# Shaping a nanobody against a Flavobacterium DUF4844 protein

The target was a DUF4844 domain-containing protein from Flavobacterium: MSKKEDLIIKLLELKSGCKFERNESLFYSGISDNALKMHLNKLLNNSIDDFIFKIKNGADKIEFQKLIEKGVNQFNSFNLDTEERERICLYYEEIMDIIKLESSDGILNKWMYGFDF

The starting nanobody, numbered sequentially like the target, was: QVQLVESGGGLVQAGDSLTLSCAASGRTFIIRLMGWFRQHPGKEREFVASISWSSGNTYYADSVKGRFTISRDDVKNMVYLQMNSLKPEDTAVYYCAAALRFYDIRNPNSYDYWGQGTQVTVSS

The two are predicted to dock like this:
Amino acid sequence: MSKKEDLIIKLLELKSGCKFERNESLFYSGISDNALKMHLNKLLNNSIDDFIFKIKNGADKIEFQKLIEKGVNQFNSFNLDTEERERICLYYEEIMDIIKLESSDGILNKWMYGFDF
Amino acid sequence: QVQLVESGGGLVQAGDSLTLSCAASGRTFIIRLMGWFRQHPGKEREFVASISWSSGNTYYADSVKGRFTISRDDVKNMVYLQMNSLKPEDTAVYYCAAALRFYDIRNPNSYDYWGQGTQVTVSS
């Protein structure tokens, strides 16, 4: 199995999973509004598709970091609380771990907290 | 809370090997990343190696690639740093660190918990 194929399989597994559900190990309550949950899930899955496309085309670190930024900014209009924003960042962390991207270049911290270290 | 305790430091000669251990205790299920940093006298802490808790993916500073190996034991909540082919420039205090999030693996400010450090001295 090629290196790219392995990454794509893992991203497809993340895409197919039930997201924004209660998760006690993360102290996450889940989203009770099903319409909101489905909408956020769709946005996250569109972002995952963007990563898959870039993997197939041989993207570099900077291109992946731009995808993280584009991805989290999809959620800005939903007025999400801290718990939801953190859960979203943990999904992008999982994507980073799958593709072995070691740094978001401060993008996740800035989006989550309003500043970077 | 999470507590980290390093062990295995000491004085060795150049070319020798040494294994550092880090025992994690407390609410260890919240840890997503563990790693090692080192601090030379008068310098900032610098990244050495880290391991993702969910995937087992490992990451290394360029200066230690091929010589150092990070590994973990999930049952014992232990992380190990096997250091081979040690050089005098590896002399430093080595710190175990744990993070609840690993958005920027090489940035020490991204790590939430730190051990007390263990001295490694490599003589020529």
């Amino acid at each position: 199995m090629s290196k790219k194929e392995d990454l794509i399989i893992k991203l497809l597994e993340l895409k197919s999973g039930c997201k924004f559900e209660r998760n006690e190990s993360l102290f996450y309550s889940g989203i009770s509004d099903n319409a909101l949950k489905m909408h956020l899930n769709k946005l996250l899955n569109n972002s995952i598709d963007d990563f898959i496309f870039k993997i197939k085309n041989g993207a570099d670190k900077i291109e992946f970091q731009k995808l993280i930024e584009k991805g989290v900014n999809q959620f800005n209009s939903f007025n999400l609380d801290t718990e939801e924003r953190e859960r979203i960042c943990l999904y992008y962390e999982e994507i980073m771990d799958i593709i072995k991207l070691e740094s978001s270049d401060g993008i996740l911290n800035k989006w989550m907290y309003g500043f970077d270290f | 809370q999470v507590q980290l305790v390093e062990s295995g430091g000491g004085l060795v000669q150049a070319g020798d090997s040494l294994t550092l251990s880090c025992a994690a205790s407390g609410r260890t299920f919240i840890i997503r990343l563990m790693g090692w940093f080192r601090q030379h006298p008068g310098k900032e802490r610098e990244f050495v190696a880290s391991i993702s808790w969910s995937s087992g993916n490992t990451y290394y500073a360029d200066s230690v690639k091929g010589r150092f190996t990070i590994s973990r034991d999930d049952v014992k909540n232990m992380v190990y740093l096997q250091m081979n082919s040690l050089k005098p420039e590896d002399t430093a205090v080595y710190y175990c660190a744990a993070a609840l999030r690993f958005y920027d693996i090489r940035n020490p400010n991204s790590y939430d918990y730190w051990g007390q450090g263990t001295q490694v001295t490599v003589s020529s």

All structures and binding effects here came from computer prediction, not laboratory measurement.

## CDR3 and its neighboring loops

The first variant changed F to I at position 102 and Y to D at 103, in the binder's CDR3 loop. F102 had rested against target E93 and D97, and Y103 against target E93, L108 and N109. The resulting complex was predicted to be far tighter, and this variant became the parent for further edits.

I102 kept a backbone hydrogen bond to target E93, while D103 bonded to both the backbone and side chain of target S104. That polar fit may have outweighed repulsion from target E93, though neither edit was tested alone.

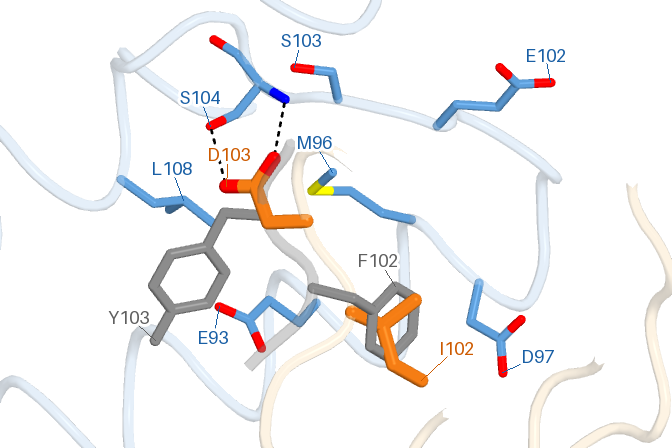
F to I at 102 and Y to D at 103 (old side chains gray, new orange), with target E93, D97 and S104 in blue. Throughout, dashed lines are the polar contacts of just the one model drawn; the text counts only contacts that most of the models share.

Next came I to T at position 31, a CDR1 site without stable target contact, and I to L at 105, which lay against target E102, bonded backbone to backbone. Adding these edits was expected to weaken binding greatly. L105 stayed against target E102 but lost the bond, and T31 remained unengaged, leaving the responsible edit unclear.

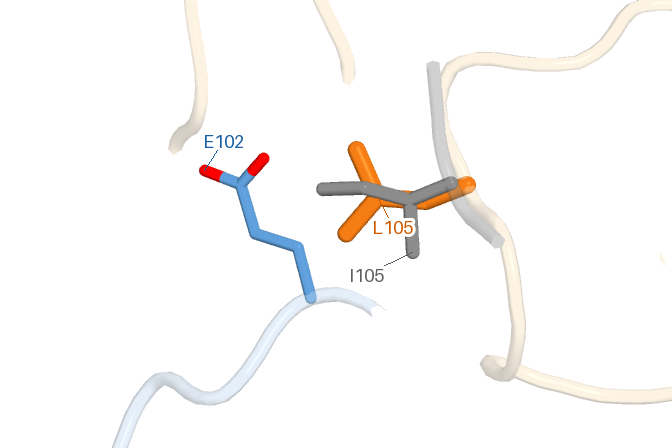
I to L at 105, beside target E102.

Another variant combined S to R at position 55, I to L at 102 and R to L at 106. S55, in CDR2, had hydrogen-bonded to target D97, I102 had touched that residue, and R106 had formed a salt bridge with target E102. This binder fell far short of the parent in predicted binding. It could not be placed reliably, perhaps because two polar anchors were replaced.

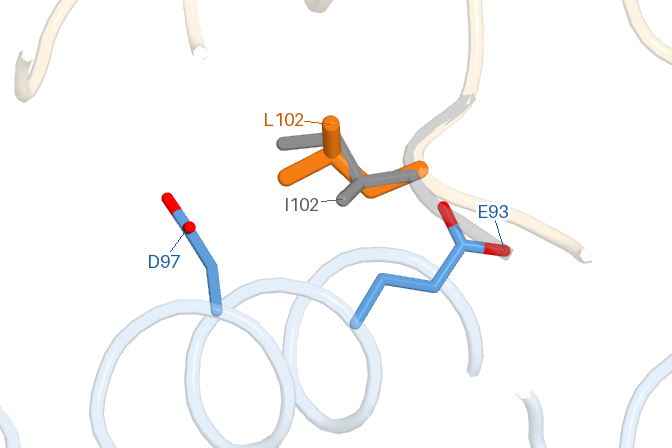
I to L at 102, overlaid on the parent's pose, with target E93 and D97.

S to I at position 54 was paired with D to Y at 103, replacing hydrogen-bond partners of target D97 and S104, respectively. When these entered the parent, predicted binding declined sharply. I54 only grazed target D97, and Y103 leaned on target N109. Losing the bonds to target S104 was a plausible cause.

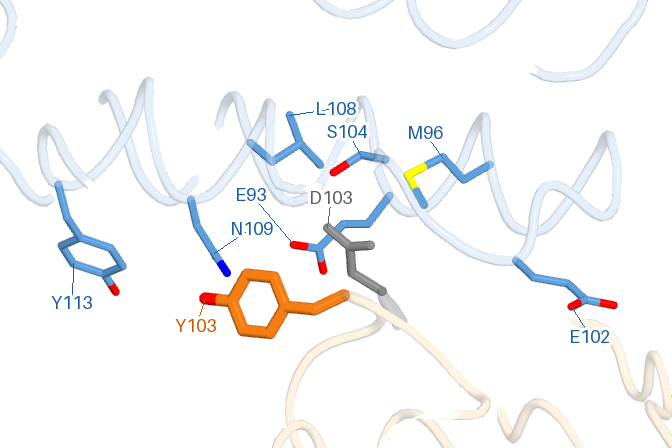
D to Y at 103, among target E93, S104 and N109.

Then came I to R at position 102, D to I at 104 and I to N at 105. I102 had contacted target E93 and D97, while the other two paired with target E102's backbone. Per the model, binding moved downward. R102 gained a salt bridge to target D97, but both backbone pairings and several CDR1 contacts disappeared, suggesting a poor trade.

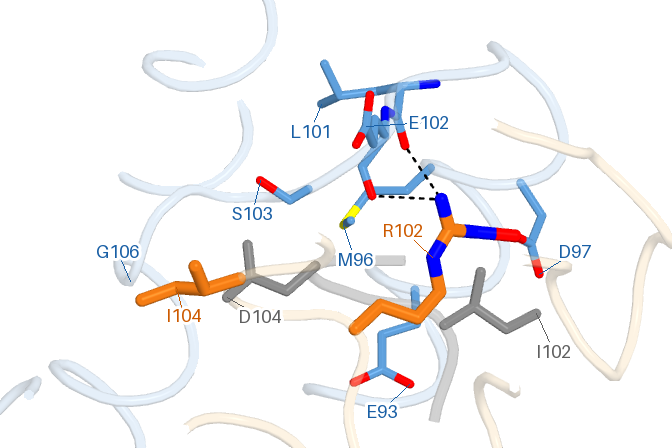
I to R at 102 and D to I at 104, near target D97, E102 and S103.

## Around CDR2 and target K100

R to L at position 32 accompanied Y to L at 59. R32 had brushed target L26, while Y59 had bonded to target D97 and lain across target K100 and E102. The prediction marked the pair as strongly affinity-reducing. No dependable binding geometry emerged; losing tyrosine's hydroxyl and broad ring may have contributed.

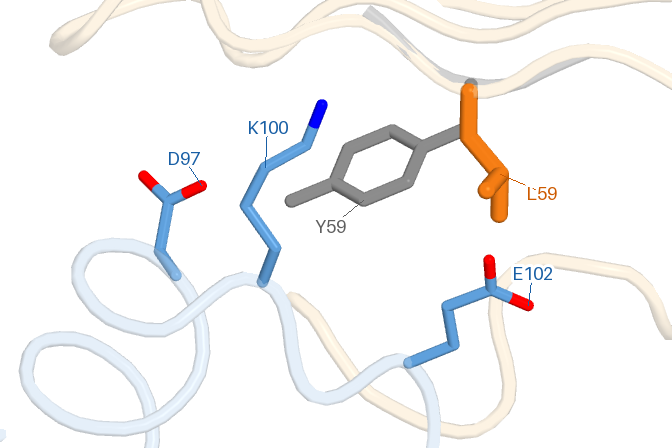
Y to L at 59, overlaid on the parent's pose, with target D97, K100 and E102.

T to K at position 58, which had skimmed target K100, came with I to A at 105, beside target E102. The modelled complex was far looser than the parent's. K58 found no lasting partner and A105 hardly reached target E102, suggesting alanine was too small.

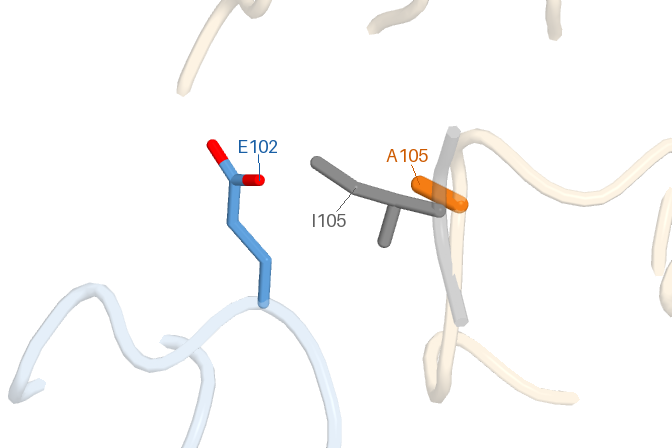
I to A at 105, beside target E102.

T to I at position 58, again near target K100, was joined by D to A at 103, the partner of target S104. These edits were expected to make binding much weaker. The binder's placement was uncertain, but alanine cannot supply aspartate's side-chain hydrogen bonds.

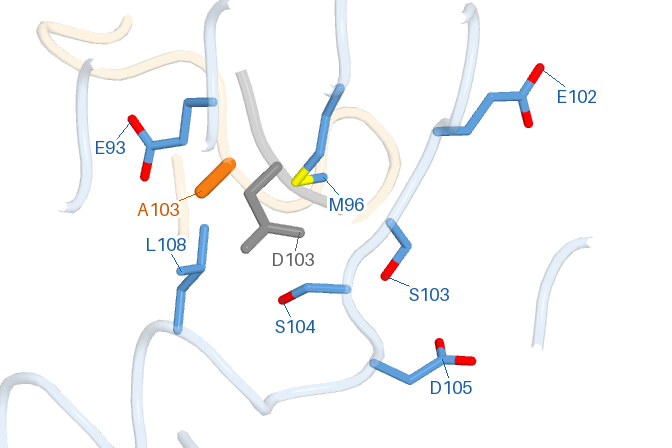
D to A at 103, with target E93, M96 and S104.

## CDR1 and its partners across the interface

R to Y at position 27, T to G at 58 and I to G at 105 replaced residues touching target F27, K100 and E102, respectively. This binder greatly underperformed the parent in predicted binding. None of the new residues held a steady contact. Glycine offers no side chain for packing and may also have loosened the loops.

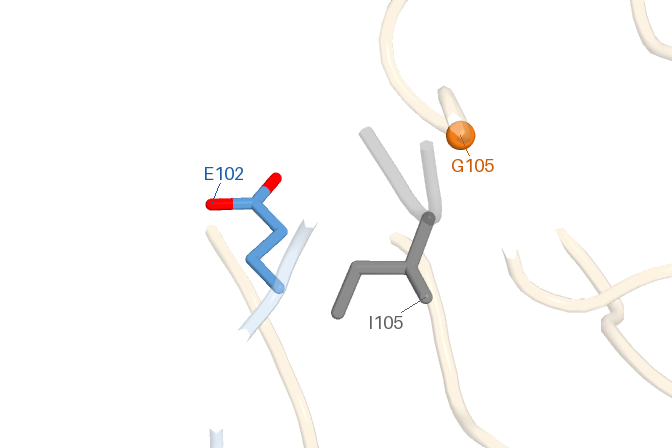
I to G at 105, beside target E102.

Next were F to S at position 29, I to S at 30 and S to I at 54. F29 had rested on target S25 and F27, I30 on target F27, and S54 had bonded to target D97. With these edits, predicted binding improved, and the variant became the parent.

Both serines hydrogen-bonded to target S25's backbone, and binder R32 gained a salt bridge to target E94. Small polar groups probably suited that backbone, while I54 made only glancing contact with target D97.

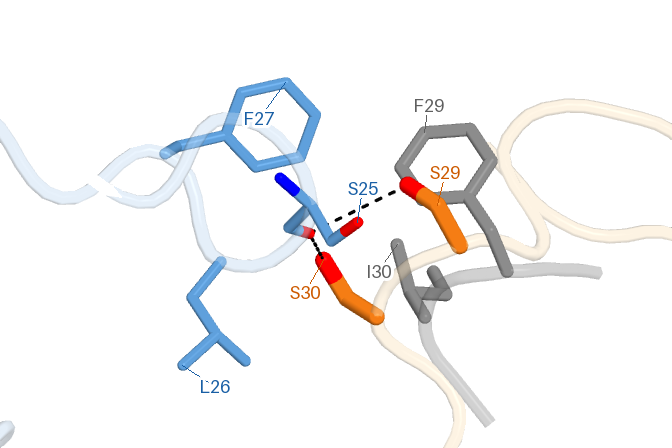
F to S at 29 and I to S at 30, against target S25, L26 and F27.

S to L at position 29, D to Y at 103 and I to L at 105 altered the partners of target S25, S104 and E102, respectively. Computed binding moved steeply downward. L105 preserved its contacts, but L29 lost its hydrogen bond and Y103 held target S104 only backbone to backbone. Bulk apparently substituted poorly for short polar side chains.

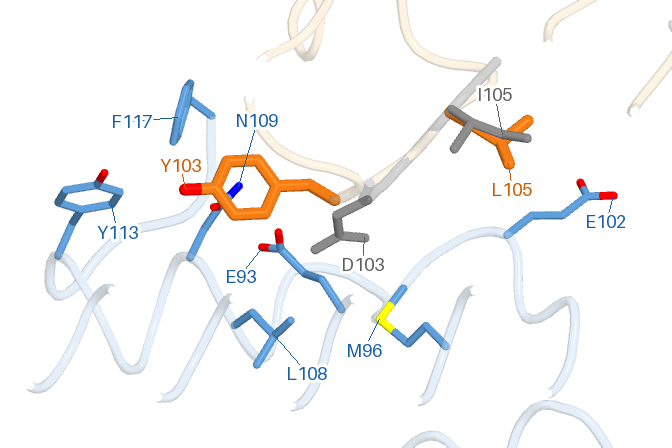
D to Y at 103 and I to L at 105, with target E93, E102 and N109.

W to A at position 53, which had no lasting target contact, was combined with I to L at 105, against target E102. The pair was predicted to be affinity-enhancing and was carried forward.

L105 retained its packing and backbone bond, A53 stayed unengaged, and binder N57 gained a hydrogen bond to target D97. Removing tryptophan may have let CDR2 settle. Leucine had also appeared in weaker variants, so its contribution was uncertain.

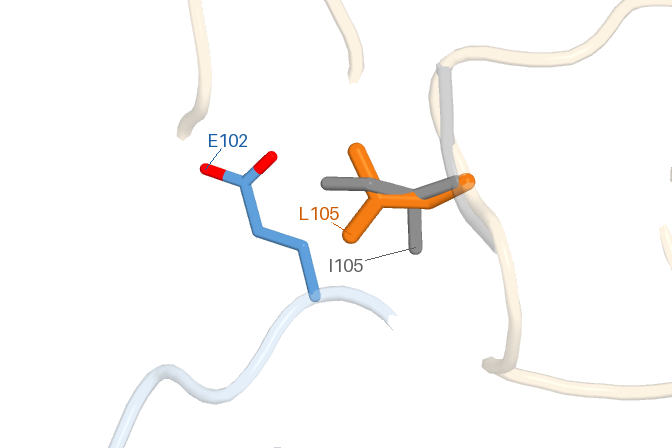
I to L at 105, beside target E102.

## Along target E93 to S104, and across to S25

S to D at position 29 came with R to S at 32 and R to L at 101. S29 had bonded to target S25, and the arginines had formed salt bridges with target E94 and E93, respectively. The predicted complex was much looser than the parent's, with no trustworthy arrangement. Removing positive charges while adding a negative one probably suited this acidic surface poorly.

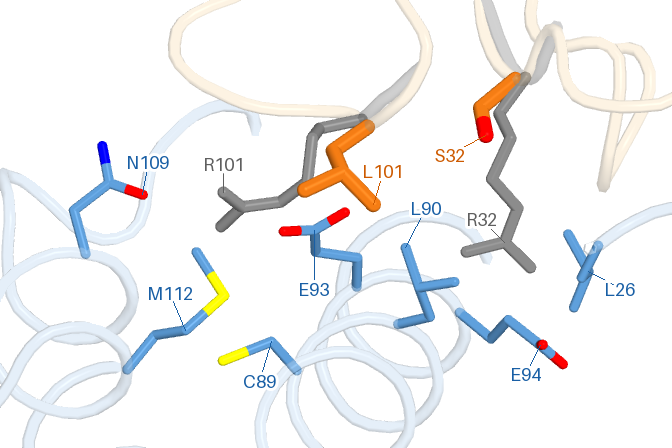
R to L at 101 and R to S at 32, overlaid on the parent's pose, with target L90, E93 and E94.

R to T at position 27, D to N at 104 and L to R at 105 followed. R27 had touched target F27, and the others had paired with target E102's backbone. Adding these was expected to weaken binding. T27 lost contact and both backbone bonds vanished, which may explain why placing arginine against target E102 was not enough.

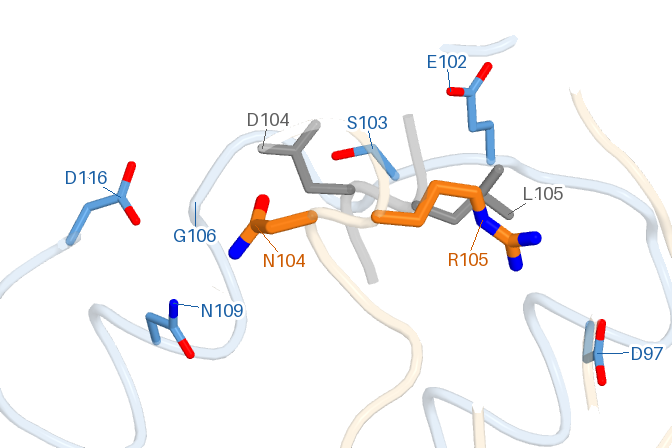
D to N at 104 and L to R at 105, near target E102, S103 and N109.

Another variant carried S to V at position 55, L to G at 100 and D to Q at 103. S55 had bonded to target D97, L100 had grazed target L90, and D103 had gripped target S104. In predicted binding, it trailed the parent badly. V55 still contacted target D97, but Q103 switched to target E93 and N109, suggesting that polarity alone could not replace aspartate's fit.

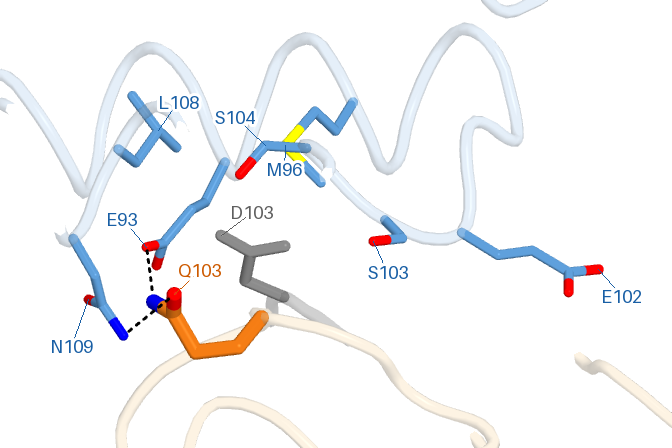
D to Q at 103, among target E93, S104 and N109.

S to A at position 29, S to R at 30 and L to E at 105 changed both partners of target S25 and one of target E102. When they were introduced, predicted binding dropped sharply. The pose was unresolved, though lost serine hydroxyls and repulsion from target E102 were plausible causes.

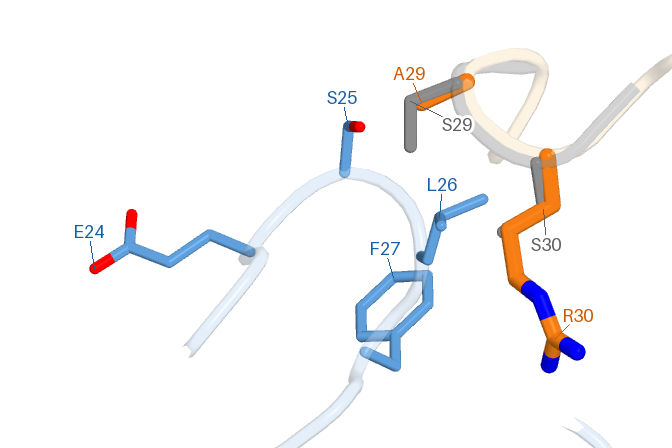
S to A at 29 and S to R at 30, near target E24, S25 and F27.

N to Y at position 57 joined I to K at 102 and D to Q at 104. N57 had contacted target D97 and K100, I102 target E93 and D97, and D104 target E102 and S103. Per the model, binding fell far below the parent's. Without a reliable pose, contacts could not explain the loss.

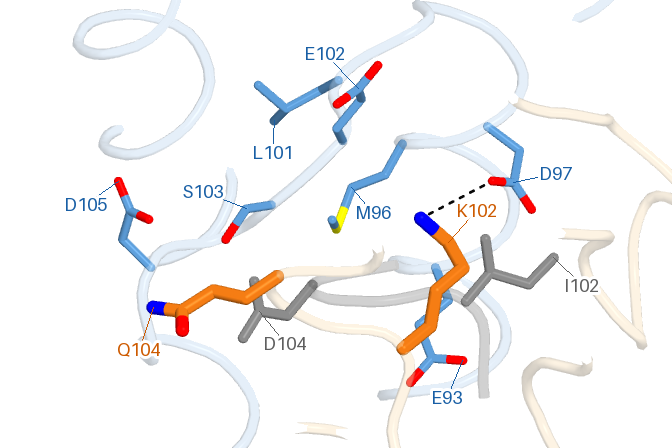
I to K at 102 and D to Q at 104, with target E93, D97 and E102.

## The whole interface

The best design overall was: QVQLVESGGGLVQAGDSLTLSCAASGRTSSIRLMGWFRQHPGKEREFVASISAISGNTYYADSVKGRFTISRDDVKNMVYLQMNSLKPEDTAVYYCAAALRIDDLRNPNSYDYWGQGTQVTVSS

Predicted to bind far better than the start, it carried F to S at position 29, I to S at 30, W to A at 53, S to I at 54, F to I at 102, Y to D at 103 and I to L at 105.

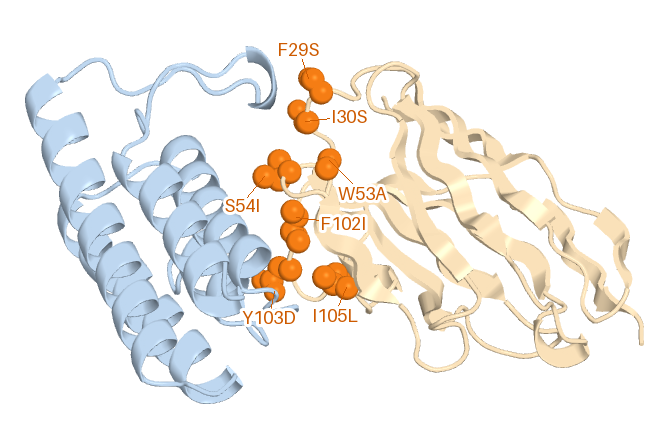
The final complex, with the target pale blue, the binder pale orange and changed side chains as orange spheres.

Because edits always came in groups, individual preferences remain inferences. In CDR3, the predictions favored aspartate at 103 for bonding to target S104, isoleucine at 102, and isoleucine or leucine at 105, with positions 104 and 105 paired to target E102's backbone. Binder arginines at 32, 101 and 106 complemented target E94, E93 and E102. Serines at 29 and 30 suited target S25's backbone, while binder S52, S55 and N57 held target D97 and binder Y59 lay across target K100 and E102.

The predictions disfavored variants that replaced binder D103, made position 105 tiny or polar, put a positive charge at 102, or removed the arginines facing the target's acidic residues.